The binder covers a mostly helical surface of a methyltransferase small domain-containing protein from a Marinimicrobia bacterium, where hydrophobic side chains lie beside polar loops. The binder is a 74-residue minibinder with three helices. All structures and binding effects here are predicted by computation, not measured in a laboratory.

Target sequence: MKASYRPTTSRVRKSIFDMLGDLDDYSVLDLFAGSGILGFEAASRGATEITFVDKNRRNVKLIQVNSQIFQDQVDMKVICKDWYQYLRVRHEYDIIFADPPYGKIDIAKLVEKCLTTLLNNGRFVLETSSRESIPVGGRSKKFGDTMITIWTKTV

Starting binder: MSVEEQLERLKKAFRKLALHYIVLAVKEGVRFTPEEEEALERFGRLLKAAKEDPSFIEEAEEAMRALEEVLARK

Backbone model:
């Protein structure tokens, strides 16, 4: 069996959230939401505002259904847009997750837009293949073919 | 244990069990029967009721345990 890519595994997800700690009262953006698992985990860790962005309508519909499970405990917004179009207008978040499709996104531009979008002391969490060229300034951890890089916006 | 502590425990449990339910459905392809889906919905409703009226806390705890049992069978 040939593995050509790996979506976020439970091990990688656990490691991300162990590094982030408690997310009580944080606002979170899941920018390439997919199934929405990163955003839903953030909610389970205390985040109170989650925005999911994905350009695939089927993903958006699934996230919408699952977001109803949290009812009024977490303010969840699900948006069907391309990441670049979404970030064209001003937004601000404590945490941004991005798990872009491998090899299909201008990573340098993604990092630039996300760092601009963060609140002060916010964190941008990027999942890429371990072969991807990553802008400097983040702290990286490798999980086989997957690399997680976290930037903290200072000042 | 105070009412505030009991409610906080139930709120945290709901978020954790909701995530577990979603992970099973989405990542592991688990299918839930209507009765199993109701276990999740019932806990959510009773937790909401308990926030307004603490006399519902015991029923919310029962619903939590029922949902835990559903998820454990998966």
């Amino acid at each position: 069996m040939k593995a050509s890519y790996r979506p976020t595994t439970s091990r990688v997800r656990k490691s991300i959230f162990d590094m982030l700690g408690d997310l009580d009262d944080y606002s979170v953006l899941d920018l390439f939401a997919g199934s929405g698992i990163l955003g839903f985990e953030a909610a389970s860790r205390g985040a109170t505002e989650i925005t999911f962005v994905d350009k695939n309508r089927r993903n958006v519909k699934l996230i919408q259904v699952n977001s109803q499970i949290f009812q009024d405990q977490v303010d969840m917004k699900v948006i069907c847009k391309d990441w670049y179009q979404y970030l064209r207008v001003r937004h601000e978040y404590d945490i941004i997750f991005a798990d872009p499709p491998y090899g299909k996104i201008d990573i340098a531009k993604l990092v630039e837009k996300c760092l601009t979008t963060l609140l002060n002391n916010g964190r941008f969490v990027l999942e890429t293949s371990s072969r991807e060229s990553i802008p400097v300034g983040g702290r990286s951890k490798k999980f086989g073919d997957t690399m997680i890089t976290i930037w903290t916006k200072t000042v | 244990m105070s009412v505030e502590e009991q409610l906080e425990r139930l709120k945290k449990a709901f978020r954790k069990l909701a995530l577990h339910y979603i992970v099973l459905a989405v990542k592991e392809g688990v299918r839930f029967t209507p009765e199993e889906e109701e276990a999740l919905e019932r806990f959510g409703r009773l937790l909401k009721a308990a926030k307004e009226d603490p006399s519902f806390i015991e029923e919310a705890e029962e619903a939590m345990r029922a949902l835990e049992e559903v998820l454990a069978r998966k």

Each round makes one mutation in the current lead, initially the starting binder, and is judged against that lead.

## Round 1: Arg45

Binder Arg45, on helix 2, grazes target Gln71. Say we put glutamate in its place: gain, loss, or no real change in binding?

Prediction: Loss. Glutamate also grazes Gln71, and binder Phe14 adds contacts with target Phe70 and Gln71. These contacts do not explain the loss.

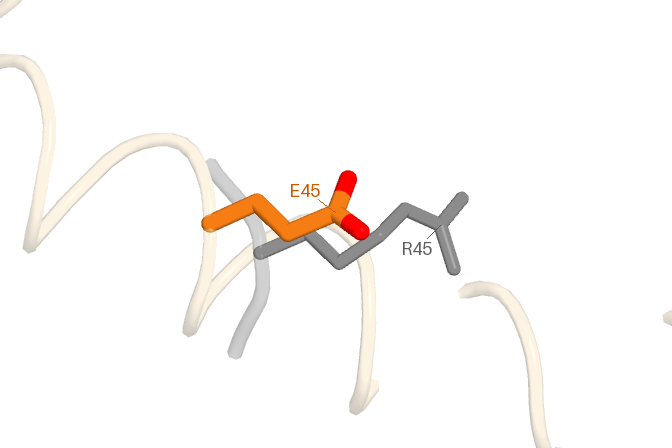
Glutamate (orange) in place of Arg45 (gray), with no target residue (blue in other close-ups) near enough to draw. These views use one predicted model apiece and draw its polar contacts as dashes; the text goes by what most predictions agree on, which may be fewer bonds.

## Round 2: Arg45

Is methionine in place of Arg45, at that same glancing contact with target Gln71, a neutral change?

Prediction: No, it is highly detrimental. The contacts match those seen with glutamate. Both mutations remove a positive charge, which may matter here.

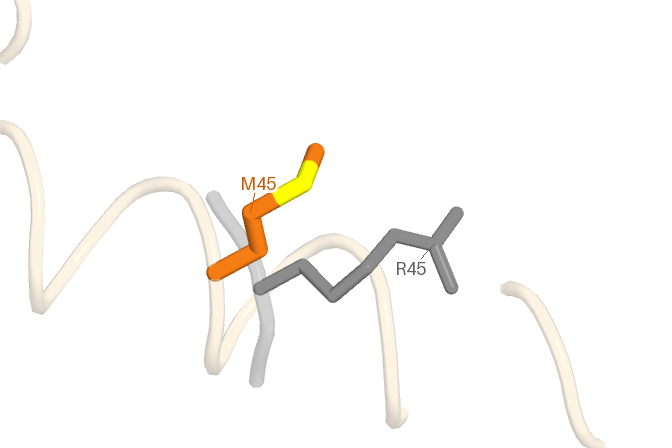
Methionine in place of Arg45, with no target residue near enough to draw.

## Round 3: Arg15

Binder Arg15, on helix 1, hydrogen-bonds to the backbone of target Ala43, Ala47 and Gln73 and rests against Ser44. With tyrosine in its place, does the binder bind more or less avidly?

Prediction: Less avidly, it seems. The ring lies against target Ser44, Phe70, Gln73 and Val74 without those hydrogen bonds. Binder Leu19 and Tyr21 each lose a contact, suggesting an awkward fit.

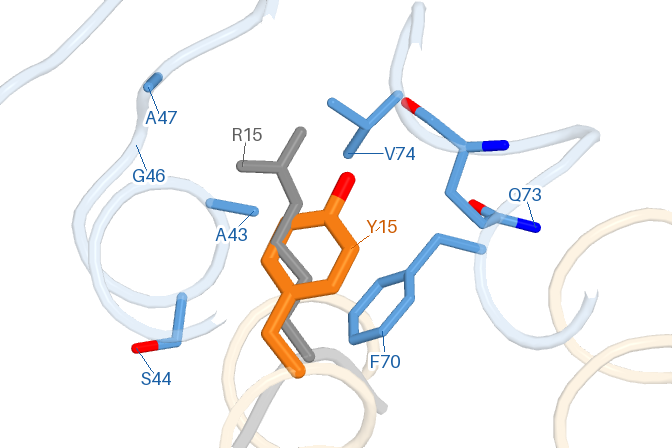
Tyrosine in place of Arg15, with target Ala43, Ser44, Phe70, Gln73 and Val74.

## Round 4: Met64

Binder Met64, on helix 3, has no lasting contact with the target. Is lysine in its place harmful or helpful?

Prediction: Neither; roughly neutral. Lysine also stays off the target, which probably explains the tolerance.

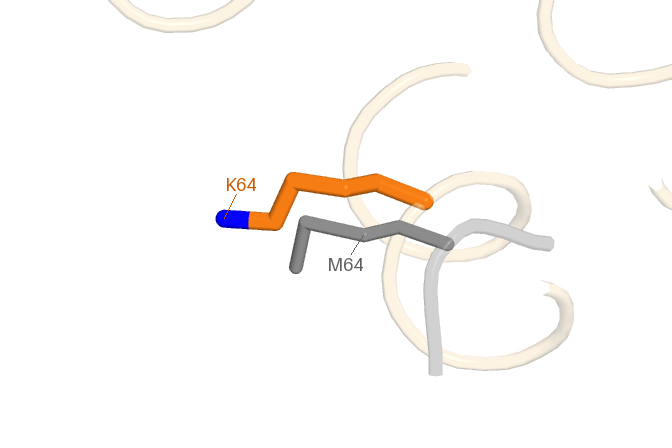
Lysine in place of Met64, with no target residue nearby.

## Round 5: Ile22

Binder Ile22, on helix 1, nestles among target Phe40, Asn66, Ile69 and Phe70. Plainly, does aspartate in its place help or harm binding?

Prediction: It harms binding greatly. The binder adopts a different pose, with aspartate hydrogen-bonding to target Tyr5. Burying a charge in the original, largely hydrophobic patch is probably too costly.

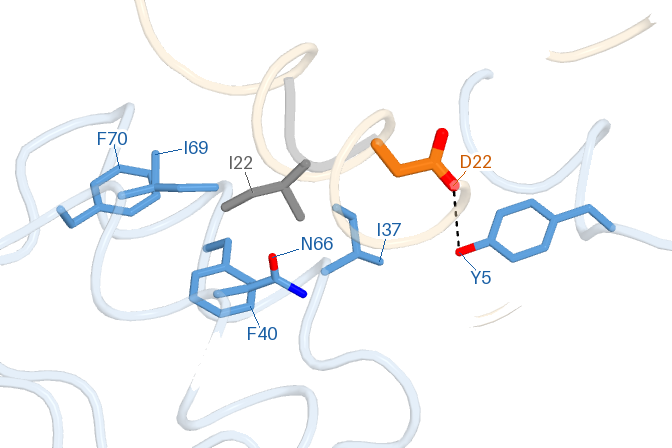
Aspartate in place of Ile22, with target Tyr5, Phe40, Asn66, Ile69 and Phe70.

## Round 6: Ala18

Binder Ala18, on helix 1, sits against target Phe70. What is the verdict on arginine in its place?

Prediction: Very unfavourable. The binder can no longer be placed reliably on the target. A long, charged side chain likely cannot fit where a methyl group sits.

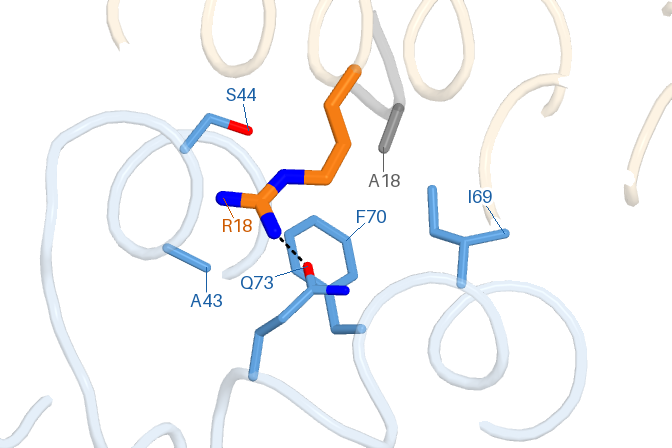
Arginine in place of Ala18, with target Ala43, Ser44, Ile69, Phe70 and Gln73.

## Round 7: Leu19

Binder Leu19, on helix 1, touches target Phe40, Glu41 and Ser44. Say we put phenylalanine in its place: gain, loss, or no real change?

Prediction: Gain. Phenylalanine keeps those contacts and reaches target Ile37, while binder Phe14 picks up target Phe70 and Gln71. The larger ring probably covers the hydrophobic surface more fully. This design becomes the current lead.

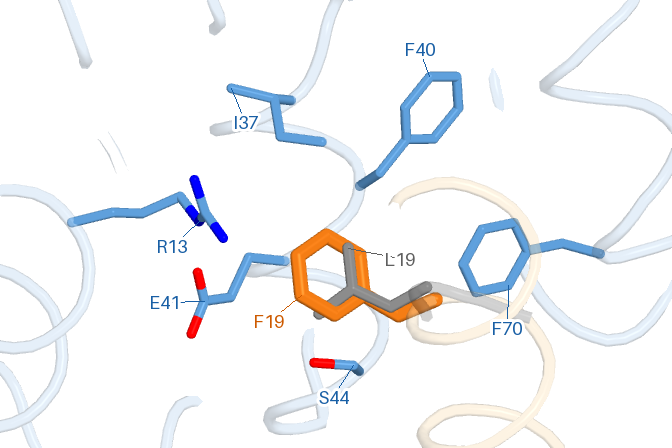
Phenylalanine in place of Leu19, with target Ile37, Phe40, Glu41 and Ser44.

## Round 8: Lys27

Binder Lys27, on helix 1, leans on target Ile37. Is glutamate in its place neutral for binding?

Prediction: No, it is beneficial. Glutamate still touches Ile37 and forms a salt bridge with target Arg13, plausibly turning repulsion into attraction. Binder Arg15 gains hydrogen bonds to the backbone of target Ala47 and Gln73, binder Lys48 meets target Asp72, and binder Phe14 gives up its added contacts. The current lead now carries Phe19 and Glu27.

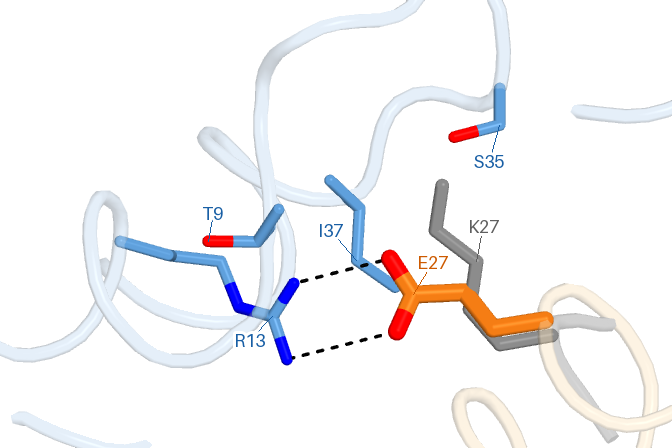
Glutamate in place of Lys27, with target Arg13 and Ile37.

## Round 9: Gly44

Binder Gly44, on helix 2, just brushes target Gln73. With lysine in its place, is binding stronger or weaker?

Prediction: Apparently neither. Lysine hydrogen-bonds to the backbone of target Gln68, but binder Arg15 and Lys48 lose contacts, perhaps cancelling the benefit. The mutation is not kept.

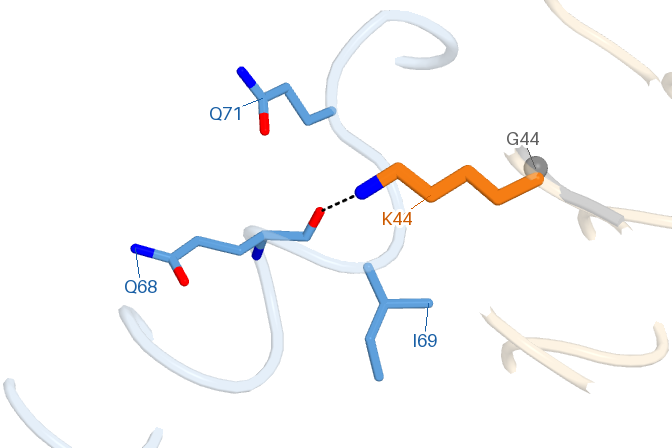
Lysine in place of Gly44, with target Gln68, Ile69 and Gln71.

## Round 10: Val3

Binder Val3, at the start of helix 1, makes no consistent target contact. Is proline in its place harmful or helpful?

Prediction: Roughly neutral. Proline stays off the target too. It often breaks helices, but is generally tolerated in the first turn, as seems true here.

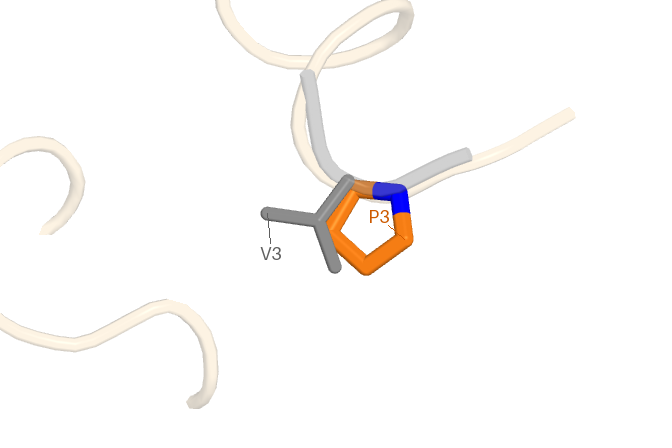
Proline in place of Val3, with no target residue nearby.

## Round 11: Val23

Binder Val23, on helix 1, lightly touches target Arg13 and Ile37. Does glutamine in its place help or harm binding?

Prediction: Neither, really. Glutamine settles against Ile37, while binder Arg15 loses its packing against target Gly46 and binder Lys51 its hydrogen bond to target Gln73. The trade appears even, and valine stays.

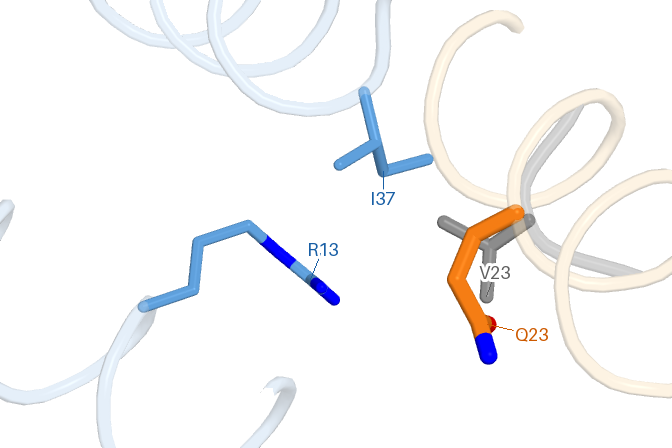
Glutamine in place of Val23, with target Arg13 and Ile37.

## Round 12: Glu8

Binder Glu8, on helix 1, has no regular partner on the target. What is the verdict on alanine in its place?

Prediction: Neutral, with binding about the same. Alanine finds no partner either, so this side chain probably contributes little.

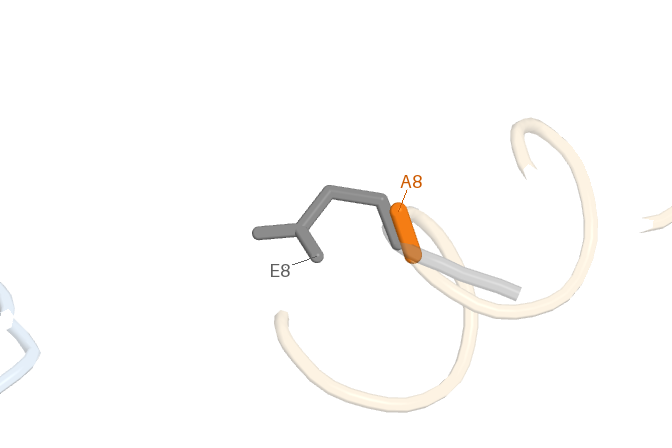
Alanine in place of Glu8, with no target residue nearby.

## Round 13: His20

Binder His20, on helix 1, does not steadily engage the target. Say we put arginine in its place: gain, loss, or no real change?

Prediction: No real change. Arginine does not engage it either. Although next to binder Phe19, this position is probably turned away by the twist of the helix.

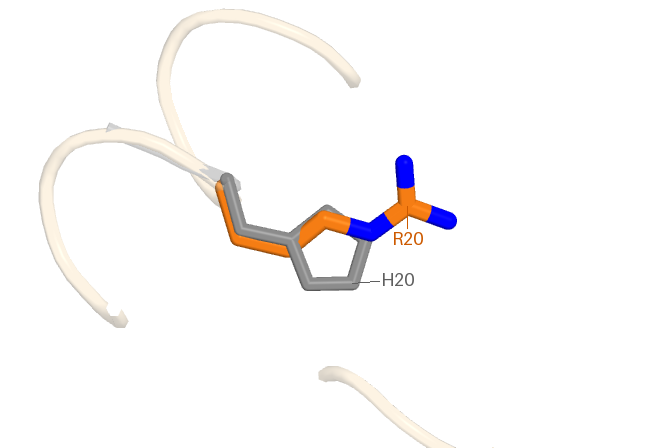
Arginine in place of His20, with no target residue nearby.

## Round 14: Arg15

In the current lead, Arg15 hydrogen-bonds to the backbone of target Ala43, Gly46, Ala47 and Gln73 and lies against Ser44 and Gly46. Is valine in its place a neutral change?

Prediction: Yes, about neutral. Valine touches target Ala43, Ser44 and Phe70. Binder Lys11 and Leu47 reach target Gln73, and binder Lys16 hydrogen-bonds to the backbone of target Ser44, though binder Tyr21 leaves target Ile69. The new contacts may offset the lost bonds. Arginine stays.

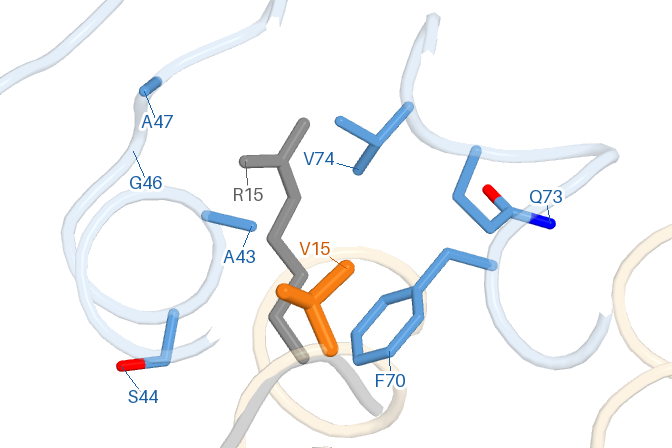
Valine in place of Arg15, with target Ala43, Ser44, Gly46, Ala47, Phe70 and Gln73.

## Round 15: Arg15

Binder Arg15 thus retains its bonds to the target backbone. With tyrosine in its place, now alongside Phe19 and Glu27, does the binder bind more or less avidly?

Prediction: Far less avidly, it seems. Tyrosine again meets target Ser44, Phe70, Gln73 and Val74. Since valine is tolerated, lost hydrogen bonds cannot be the whole explanation; the bulky ring may prevent the compensating contacts that valine allows.

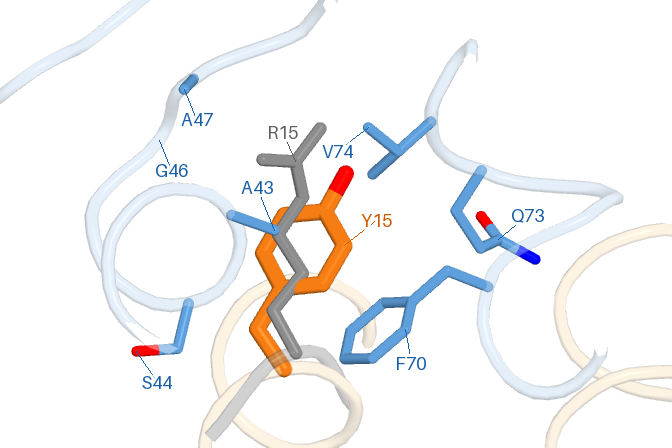
Tyrosine in place of Arg15, with target Ser44, Phe70, Gln73 and Val74.

## Round 16: Gly44

Binder Gly44 only skims target Gln73. Is tyrosine in its place harmful or helpful to the complex?

Prediction: Harmful. Tyrosine contacts target Gln71 and Gln73 and hydrogen-bonds to Asp72. Despite further gains nearby, binder Arg15 loses its contact with target Ser44 and its bonds to Gly46 and Ala47. The ring may push the binder out of its preferred seating.

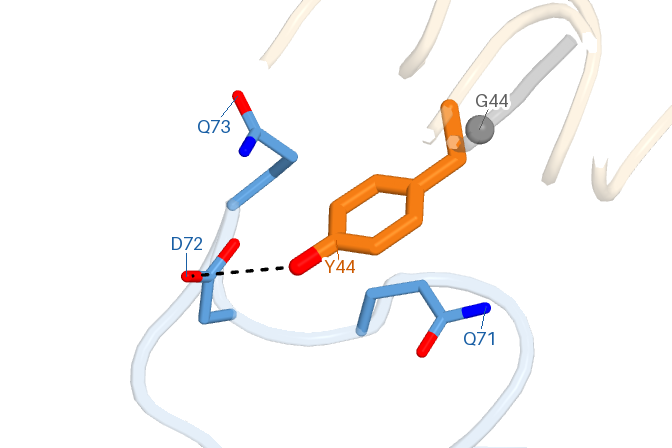
Tyrosine in place of Gly44, with target Gln71, Asp72 and Gln73.

## Round 17: Phe14

Binder Phe14, on helix 1, rests on target Ile69 and Gln73. Plainly, does tryptophan in its place help or harm binding?

Prediction: It harms binding severely. Tryptophan touches the same residues, and binder Arg15 loses its bond to target Gly46. That hardly explains so large a loss, though the bigger ring may crowd the site.

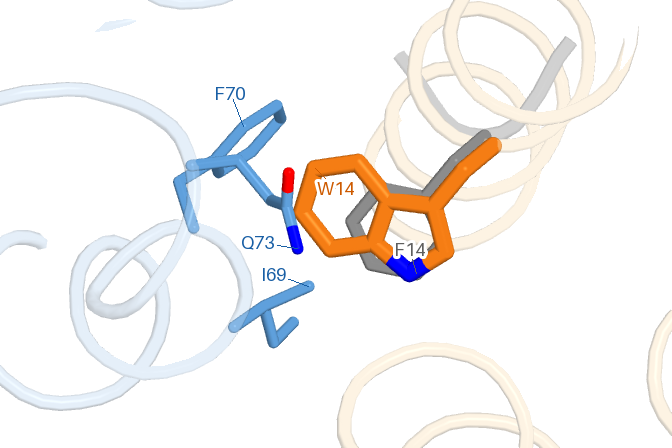
Tryptophan in place of Phe14, with target Ile69, Phe70 and Gln73.

## Round 18: Phe19

Binder Phe19 spans target Ile37, Phe40, Glu41 and Ser44. What is the verdict on isoleucine in its place?

Prediction: Unfavourable, with much weaker binding. Isoleucine keeps the other contacts but, like leucine, misses Ile37. Binder Arg15 also loses its packing against target Gly46 and its bonds to Ala47 and Gln73. Reach and shape seem to matter beyond hydrophobicity alone.

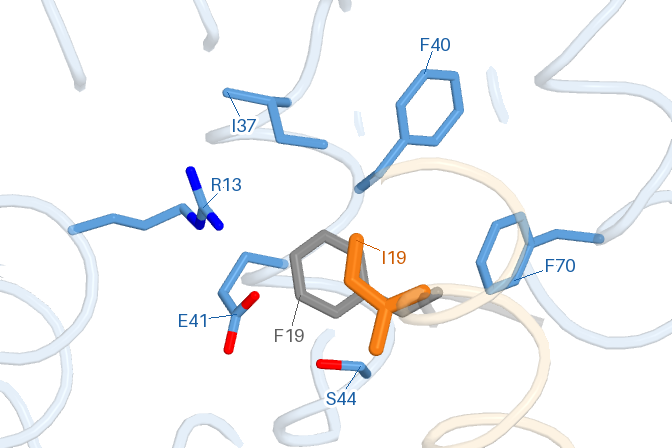
Isoleucine in place of Phe19, with target Ile37, Phe40, Glu41 and Ser44.

## What this target wants

The best design carries phenylalanine in place of Leu19 and glutamate in place of Lys27. It is predicted to bind far better than the starting binder, with a confidently modelled interface.

Final binder: MSVEEQLERLKKAFRKLAFHYIVLAVEEGVRFTPEEEEALERFGRLLKAAKEDPSFIEEAEEAMRALEEVLARK

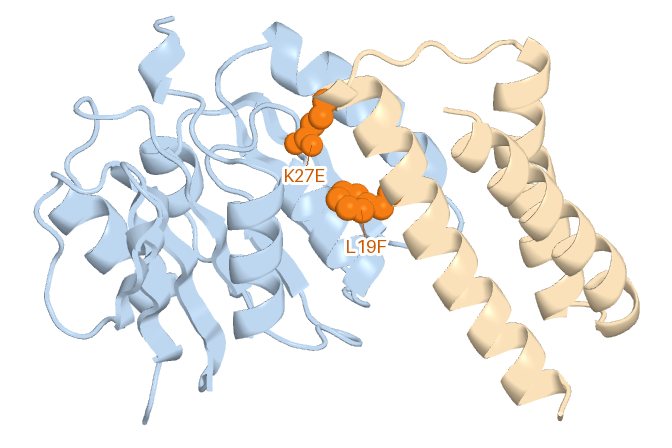
The final complex, with the target pale blue, the binder pale orange, and binder Phe19 and Glu27 as orange spheres.

The predictions favour a closely fitted hydrophobic face on helix 1, where binder Phe14, Ala18, Phe19, Tyr21 and Ile22 cover target Ile37, Phe40, Ile69 and Phe70. They prefer phenylalanine at binder positions 14 and 19, a small side chain at 18 and a nonpolar one at 22.

Around that face, they favour glutamate at binder position 27 to pair with target Arg13. At position 15, arginine bonds to the target backbone, though valine does about as well. On helix 2, binder Leu40 meets target Ile69, Lys48 forms a salt bridge with target Asp72, and Lys51 hydrogen-bonds to target Asp72 and Gln73; these binder residues, like Tyr21, are untested by mutation.

The predictions argue against charged side chains at binder positions 18 and 22, tryptophan at 14, tyrosine at 15 or 44, isoleucine at 19, and glutamate or methionine in place of Arg45, even though that residue scarcely meets the target.